User: The target is the J domain-containing protein from Rickenella mellea.

Target sequence: MNKDAVIAAWSNYQQWWSTARDKDILRFRTISWPTVTTITAAEDLTVNRIASFVLSPHHSQDKSPKDRIKEQLLRWHPDRFEGRYLPKVPADERDAVRQGVGQVVKALNDLMSRDRDNPFARERS

Starting minibinder: SKEERVKRLKEEVKDKEEELEELFEKVFEASPGVLDVDVLVSEEGIVLFIFAKTKEGNGMHSLLKIFESVEKLKEFVEELIKKLQ

Here is the predicted structure of the unmutated complex.
Amino acid sequence: MNKDAVIAAWSNYQQWWSTARDKDILRFRTISWPTVTTITAAEDLTVNRIASFVLSPHHSQDKSPKDRIKEQLLRWHPDRFEGRYLPKVPADERDAVRQGVGQVVKALNDLMSRDRDNPFARERS
Amino acid sequence: SKEERVKRLKEEVKDKEEELEELFEKVFEASPGVLDVDVLVSEEGIVLFIFAKTKEGNGMHSLLKIFESVEKLKEFVEELIKKLQ
């Protein structure tokens, strides 16, 4: 994966989310998903694409893998996302966005499970 | 300010760290399916994560709750433990 592409994608992702609360209408294709690759359907949100983006060595070098994953879970968890952002999604796109959020959270949970199996990361609270 | 709130909550969590660890251990004892209990301080409050194995055993799911204080977090976890027992 191209280093410059990851750095640019991460910068754009963080910038988009820094003003997300101020946006009036959200659409599936304008939402900044946690991937380098452009996402056009929920099925495009695979664990490998999310992992290579979230856990990339080209950003957030001061944060552990666990901390990176938790910060993304806070952003994407449906208990927060659905109240804050889903009402801004047009009705005909809500199911697709909800499905995409589900794919992101599933991937983040999977990544958290892989990191937990590391004997040096067991039992964090 | 947001920064002052985050600083205060981080201090509160640190001050109660041992108490919270003892409480979280009771969650593990009450529910073998729980794999990790973790907190994160944010501008919005103290974020509790509970990670548990799916019934299918092929993944992990998470629950997320945000609290204004350690005291509210403790009340929630204590109630959760009662429901799990």
């Amino acid at each position: 994966m191209n280093k410059d592409a990851v750095i640019a994608a991460w910068s754009n992702y963080q910038q988009w989310w820094s003003t997300a609360r101020d946006k009036d209408i959200l659409r599936f294709r304008t939402i900044s998903w946690p991937t380098v690759t452009t996402i056009t359907a929920a099925e495009d949100l695979t664990v490998n694409r999310i992992a290579s983006f979230v856990l990339s060595p080209h950003h957030s070098q001061d944060k552990s893998p666990k901390d990176r994953i938790k910060e993304q879970l806070l952003r994407w968890h449906p208990d927060r996302f659905e109240g804050r952002y889903l009402p801004k999604v047009p009705a005909d796109e809500r199911d697709a966005v909800r499905q995409g959020v589900g794919q992101v959270v599933k991937a983040l949970n999977d990544l958290m499970s892989r990191d937990r199996d590391n004997p040096f990361a067991r039992e964090r609270s | 300010s947001k920064e002052e709130r985050v600083k205060r909550l981080k201090e509160e969590v640190k001050d109660k760290e041992e108490e919270l660890e003892e409480l979280f251990e009771k969650v593990f004892e009450a529910s073998p399916g729980v794999l990790d209990v973790d907190v994160l301080v944010s501008e919005e409050g103290i974020v509790l994560f509970i990670f548990a194995k799916t019934k299918e055993g092929n993944g992990m799911h998470s629950l997320l709750k945000i609290f204004e204080s350690v005291e509210k977090l403790k009340e929630f976890v204590e109630e959760l433990i009662k429901k799990l027992q």

All structures and changes in binding here are predictions, not measurements.

The first design makes V47N and F51P in the binder. V47, on strand 2, rests against target L74, and F51, on the same strand, against target L73 and M112. What happens?

Model: The modelled interface deteriorates sharply, and no reliable pose emerges. Both edits remove hydrophobic contact, and proline lacks the backbone NH that strands use to pair, so the fold may suffer too.

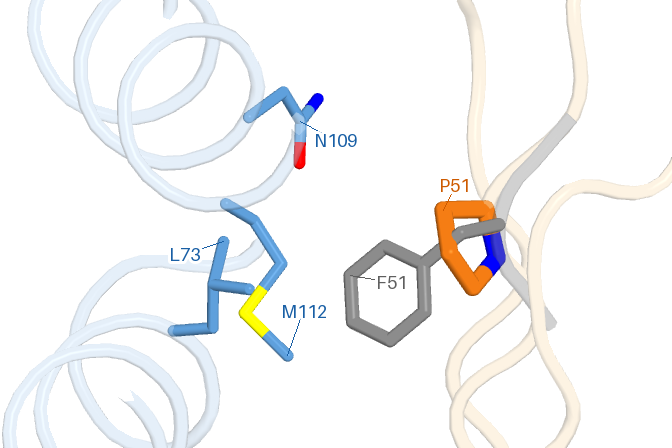
F51P overlaid on the parent's pose near target L73, N109 and M112, with the old side chain gray, the new orange and target residues blue. Dashes in these pictures mark polar contacts in a single prediction; the description keeps to bonds found in a majority of the models.

User: Next come F24D, F49Q, F51L and S62A. F24, in helix 1, has no stable target contact. F49 on strand 2 meets target K70 and L73, F51 meets L73 and M112, and S62 on strand 3 hydrogen-bonds to target N109 and, through the backbone, H77.

Model: This scores far below the parent sequence, again without a trustworthy pose. Losing both aromatic rings over target L73 is a plausible cause, though no edit is tested alone.

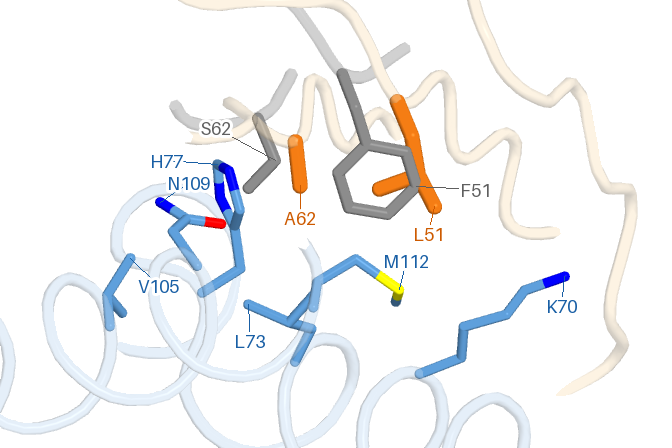
S62A and F51L with target L73, H77, N109 and M112.

User: What about E25N and V39T? E25 in helix 1 makes no lasting target contact, and V39 on strand 1 grazes target K70.

Model: The pair is predicted to strengthen binding, and this design becomes the parent sequence. T39 forms a backbone hydrogen bond with target K70, while N25 has no lasting contact in this model. Threonine keeps valine's strand-friendly branching and may settle the strand against the target, but either edit could be responsible.

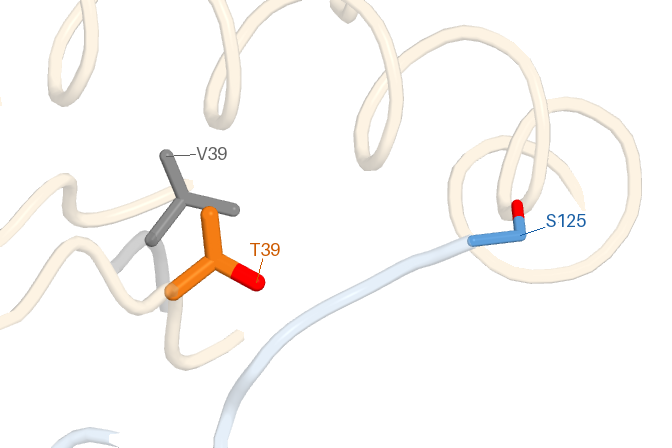
V39T, shown with target S125.

User: Now G33K, D38E, S62A and L63Q. D38 on strand 1 forms salt bridges with target K66 and K70, and S62 has its backbone bond to target H77. Loop residue G33 and strand 3's L63 hold no steady contacts.

Model: The modelled interface improves, and all four edits carry forward. E38 keeps both salt bridges and reaches target M112. A62 keeps the H77 bond, which needs no serine hydroxyl. Q63 brushes H77, K33 stays free, and binder M60 gains a backbone bond to target N109. The added contacts may help, but the credit cannot be divided.

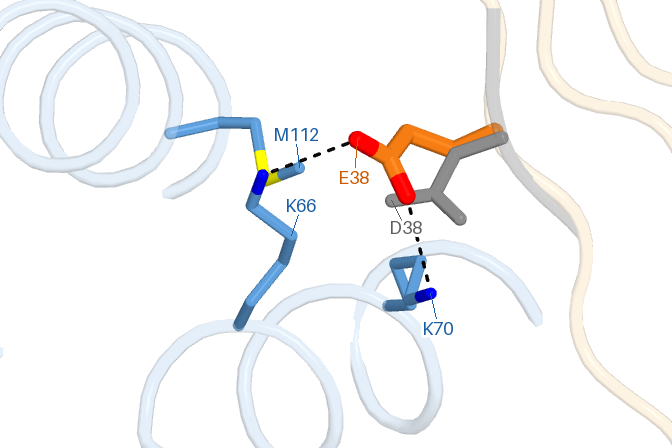
D38E with target K66, K70 and M112.

User: Then E38D and E78K? E38 touches target K66, K70 and M112, bridging to both lysines. E78 in helix 2 has no regular partner on the target.

Model: This design scores above the parent sequence and replaces it. D38 retains both salt bridges but leaves M112, and K78 finds no partner. Either acid evidently suits the lysine pair, and the contacts do not explain the gain.

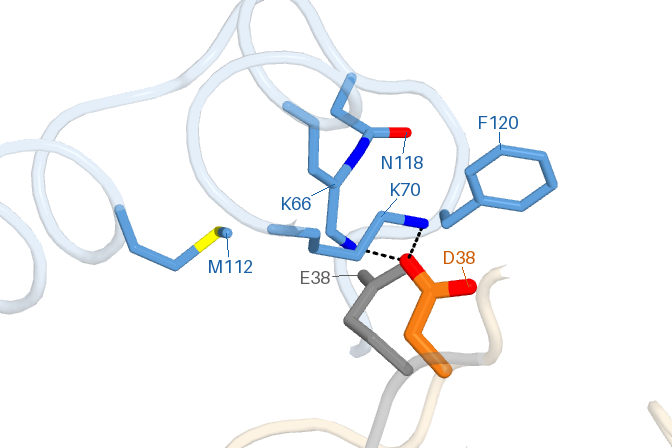
E38D with target K66, K70 and M112.

User: How do E21Y and V34D fare? In the current parent sequence, E21 in helix 1 forms a salt bridge with target R122, and loop residue V34 has a backbone bond to target R124.

Model: They are expected to hurt. The pose shifts, Y21 only skims R122, D34 loses its bond, and binder F28 comes off R124. Tyrosine cannot replace the charge pairing, which probably loosens the hold on the target's C-terminal tail.

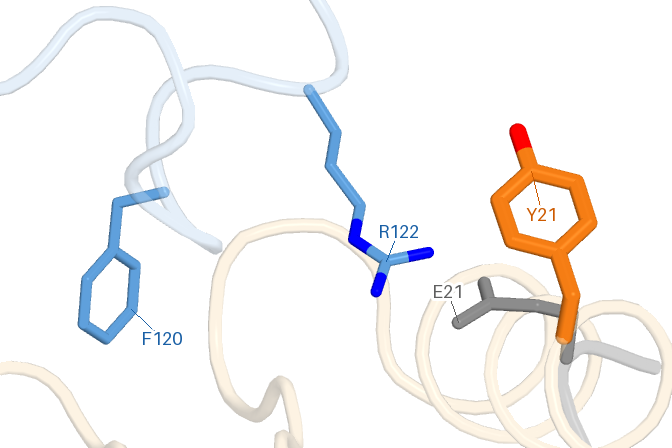
E21Y with target F120 and R122.

User: Next are F24E and E44F. F24 lightly touches target R122, and E44, in the loop after strand 1, forms salt bridges with target R80 and R84.

Model: Predicted binding weakens greatly. E24 gains a salt bridge to R122, and F44 lies against target L74 and R80. Elsewhere, binder K2 nears the like-charged target R21, and binder M60 stops packing against target N109. The new contacts seem a poor exchange for an acid between two arginines.

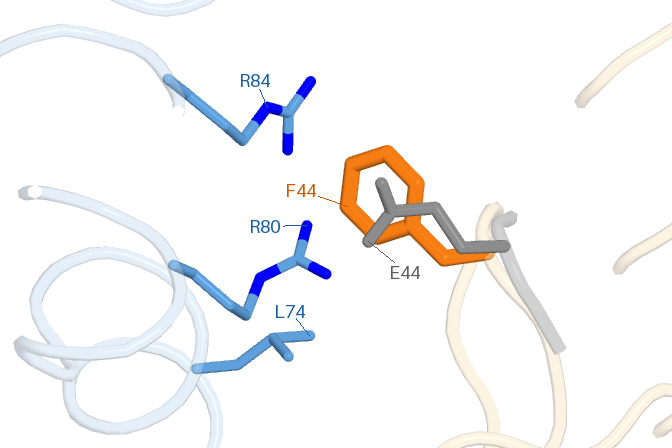
E44F with target L74, R80 and R84.

User: And E29Y, P32E, D36W and F49E? E29 in helix 1 grazes target R124, and loop residue P32 bonds to it through the backbone. D36 on strand 1 bridges target K66 and R122, while F49 covers target K70 and L73.

Model: The design falls far below the parent sequence and adopts a different pose. Y29 bonds to the backbone of target S125, E32 makes a backbone bond with R122, W36 leans on R124, and E49 pairs with target R49. Putting a charge over L73 while removing an acid from the basic patch likely undermines the original arrangement.

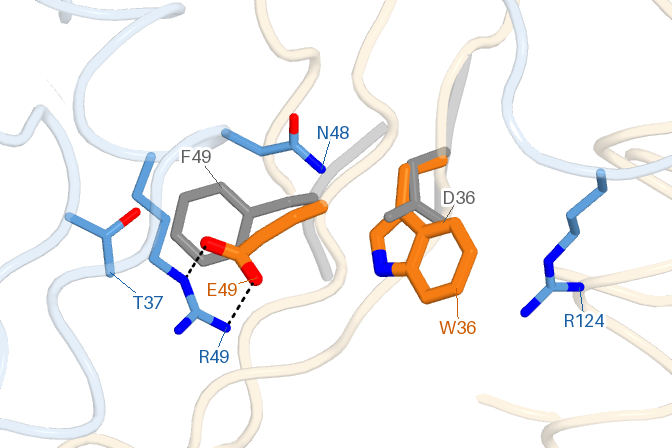
D36W and F49E with target T37, N48, R49 and R124, the parent overlaid on this design's pose.

User: What about S31D and P32K? Both loop residues make backbone hydrogen bonds with target R124.

Model: The modelled interface deteriorates. Neither new residue holds a contact, and binder F28 loses R124 too. Backbone bonds depend on loop shape, which proline may have been fixing, and an added acid does not guarantee pairing with a nearby arginine.

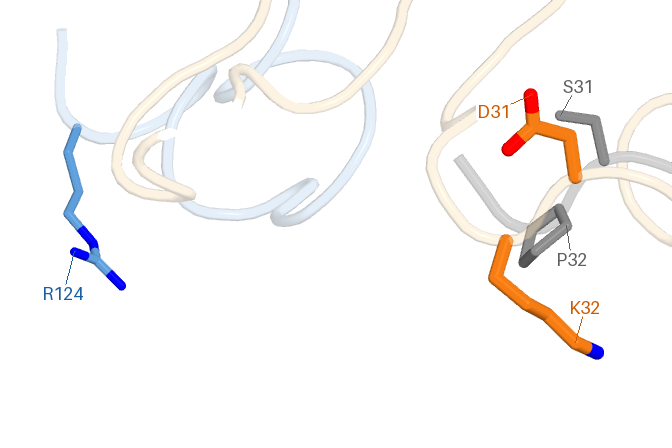
S31D and P32K with target R124.

User: Now E21M, F24Y, D36T and E44P. E21 pairs with target R122, which F24 brushes. D36 pairs with target K66 and R122, and E44 with target R80 and R84.

Model: These are predicted to weaken binding. M21, Y24 and T36 make no stable contacts, and P44 only rests on target L74. Removing three acids from a strongly basic surface is the likely cost.

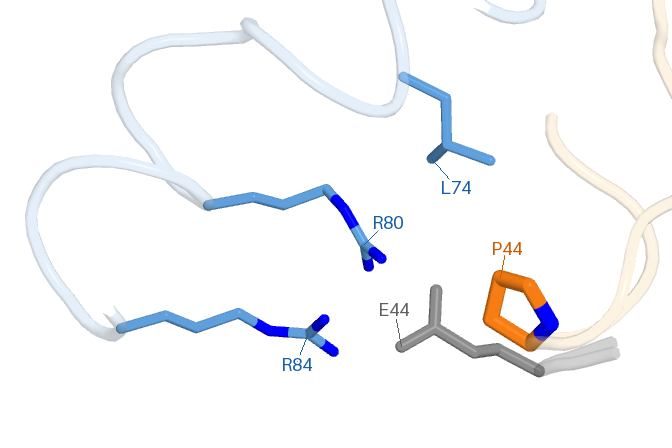
E44P with target L74, R80 and R84.

User: How about F28Y and H61K? F28 in helix 1 lies along target R122, E123 and R124, with a backbone bond to R124. H61 on strand 3 just reaches target N109.

Model: This scores below the parent sequence. Y28 loses its hold on the tail, K61 still only grazes N109, and binder M60 no longer packs against N109. The extra hydroxyl may fit poorly against the tail, although H61K could contribute.

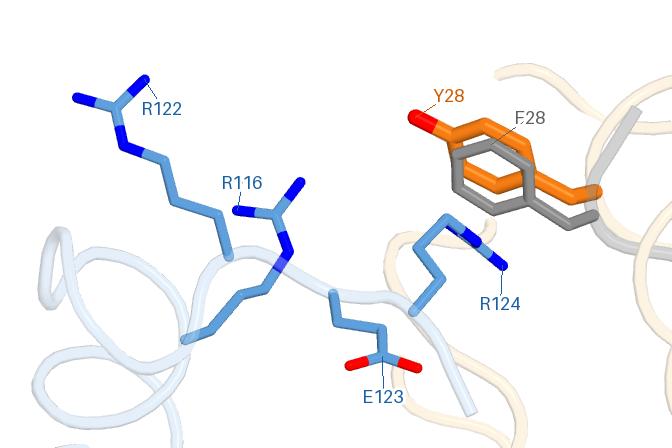
F28Y with target R122, E123 and R124.

User: Next, L35I, D36Q, D38N and E44R. L35 on strand 1 skims target R122. D36 bridges target K66 and R122, D38 bridges K66 and K70, and E44 bridges R80 and R84.

Model: A large loss of binding is predicted, with no dependable pose. Amides can hydrogen-bond but lack the acids' charge, and R44 would face two target arginines, so poorer charge matching is the probable reason.

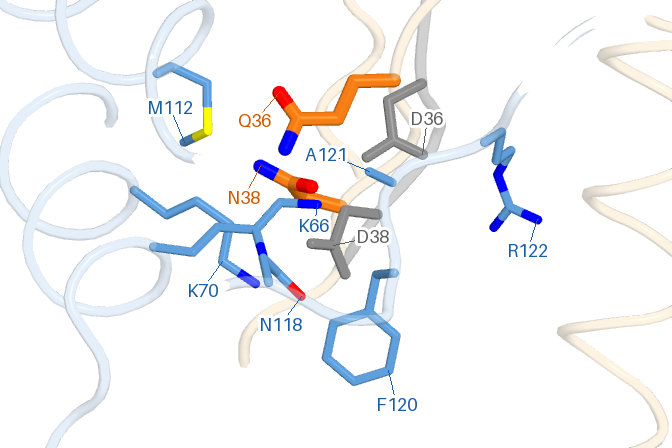
D36Q and D38N overlaid on the parent's pose, with target K66, K70 and R122.

User: What do T39V, V47I, M60E and H61V do? T39 has a backbone bond to target K70, and V47 touches target L74. M60 on strand 3 nestles against target N109, M112 and S113, with a backbone bond to N109, which H61 grazes.

Model: The modelled interface deteriorates badly as the pose shifts. V39 loses its bond, I47 keeps L74, E60 scarcely reaches N109, and V61 meets target L73 and H77. Binder D36 gains target K70, but D38 approaches the like-charged target D67. Binder F51 trades L73 for N109, and binder F28 and L40 lose target R124 and E71, respectively. A charge replacing methionine may help dislodge the sheet.

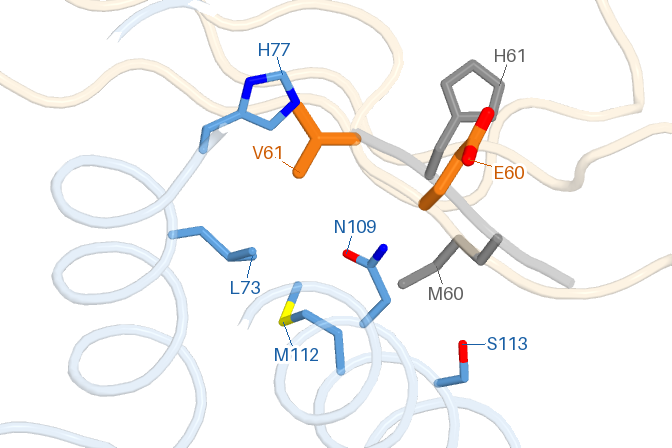
M60E and H61V with target L73, H77, N109, M112 and S113.

User: And M60E with D38S? M60 sits against target N109, M112 and S113, and D38 pairs with target K66 and K70.

Model: That combination is expected to hurt. S38 keeps only a hydrogen bond to K70. E60 holds N109 and S113 and gains a salt bridge to target R116, but loses M112, while binder F28 slips off target R124. The new bridge apparently cannot offset the lost lysine pairing and hydrophobic contact.

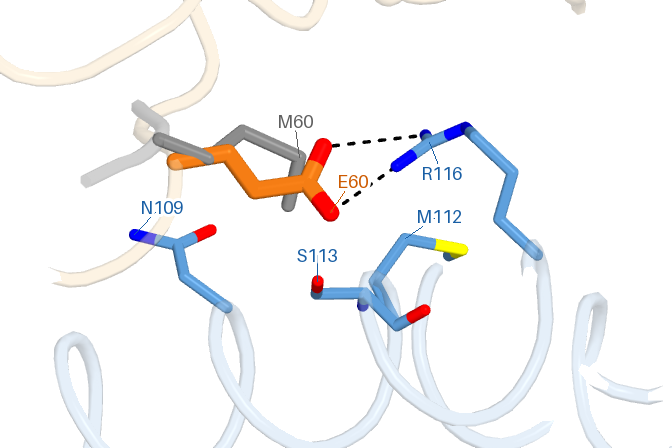
M60E with target N109, M112, S113 and R116.

User: Now F28A, D36Y, E44Q and Q63N. F28 lines target R122 to R124, D36 bridges target K66 and R122, E44 bridges target R80 and R84, and Q63 brushes target H77.

Model: The design scores below the parent sequence. A28 loses the tail, Y36 settles on target M112, Q44 makes just a hydrogen bond to R80, and N63 still brushes H77. The missing ring and salt bridges probably outweigh these replacements.

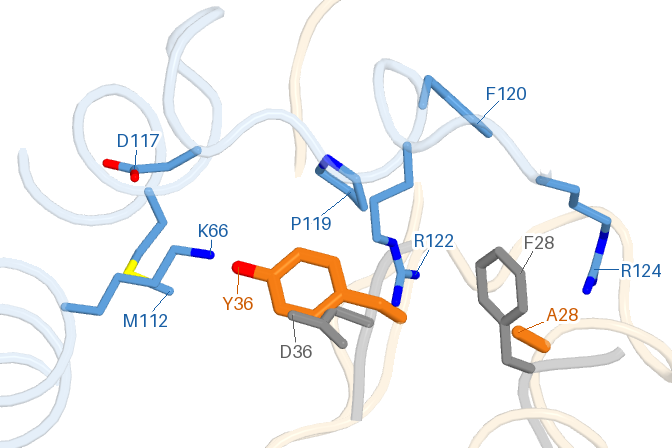
D36Y and F28A with target K66, M112, R122 and R124.

User: What about E21I and L35G? E21 has its salt bridge to target R122, which L35 touches only lightly.

Model: Binding is predicted to weaken markedly. I21 meets target P119 and F120, binder E17 reaches both, and binder L20 reaches F120. G35 still skims R122. However, binder F28 loses target R124, and binder M60 loses its packing against target N109 and M112. The new hydrophobic contacts may pull the tail out of place, and glycine may loosen strand 1.

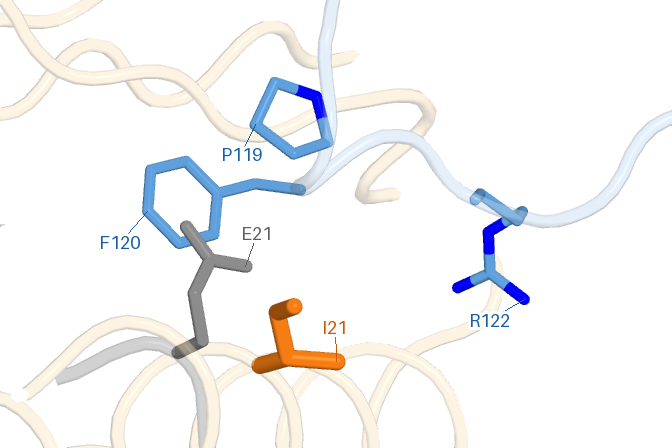
E21I with target P119, F120 and R122.

User: And D36I with V37W? D36 pairs with target K66 and R122, and its strand neighbour V37 has a backbone bond to R122.

Model: The modelled interface deteriorates severely. I36 rests on target R116, and W37 has no steady contact. Losing the salt bridges and backbone bond together likely frees the tail from strand 1.

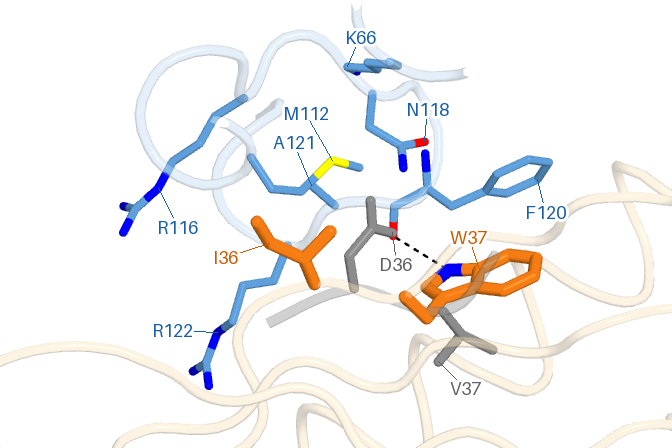
D36I and V37W with target K66, R116 and R122.

User: Which design is best overall, and what does this target want?

Model: The best carries E25N, G33K, V39T, S62A, L63Q and E78K, with position 38 back to aspartate. It scores far above the start and has a confidently predicted interface.

Final sequence: SKEERVKRLKEEVKDKEEELEELFNKVFEASPKVLDVDTLVSEEGIVLFIFAKTKEGNGMHAQLKIFESVEKLKEFVKELIKKLQ

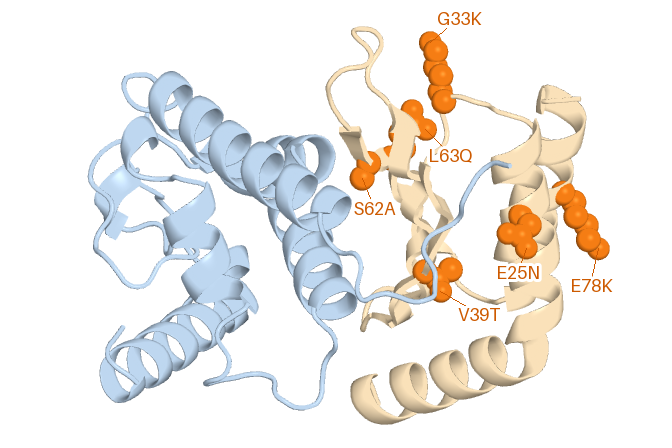
The final complex, with the target pale blue, the binder pale orange and side chains that differ from the start as orange spheres.

The predictions favor acids facing the target's basic residues: binder E21 at R122, D36 at K66 and R122, D or E38 at K66 and K70, and E44 at R80 and R84. Between them, they favor a hydrophobic sheet face, with binder V47 and L64 on target L74, F49 and F51 on L73, and M60 on M112.

The target's tail is held by binder F28, a hydrogen bond from N25 to R122, and backbone bonds from S31, P32 and V34 to R124 and from V37 to R122. Further backbone bonds join binder T39 to target K70, M60 to N109, and A62 to H77, where a small side chain suffices.

The predictions argue against neutralizing or reversing those acids, putting polar residues or proline on the hydrophobic face, and replacing F28 or reshaping the loop after it. Because every design combines edits, these are patterns across designs rather than isolated effects.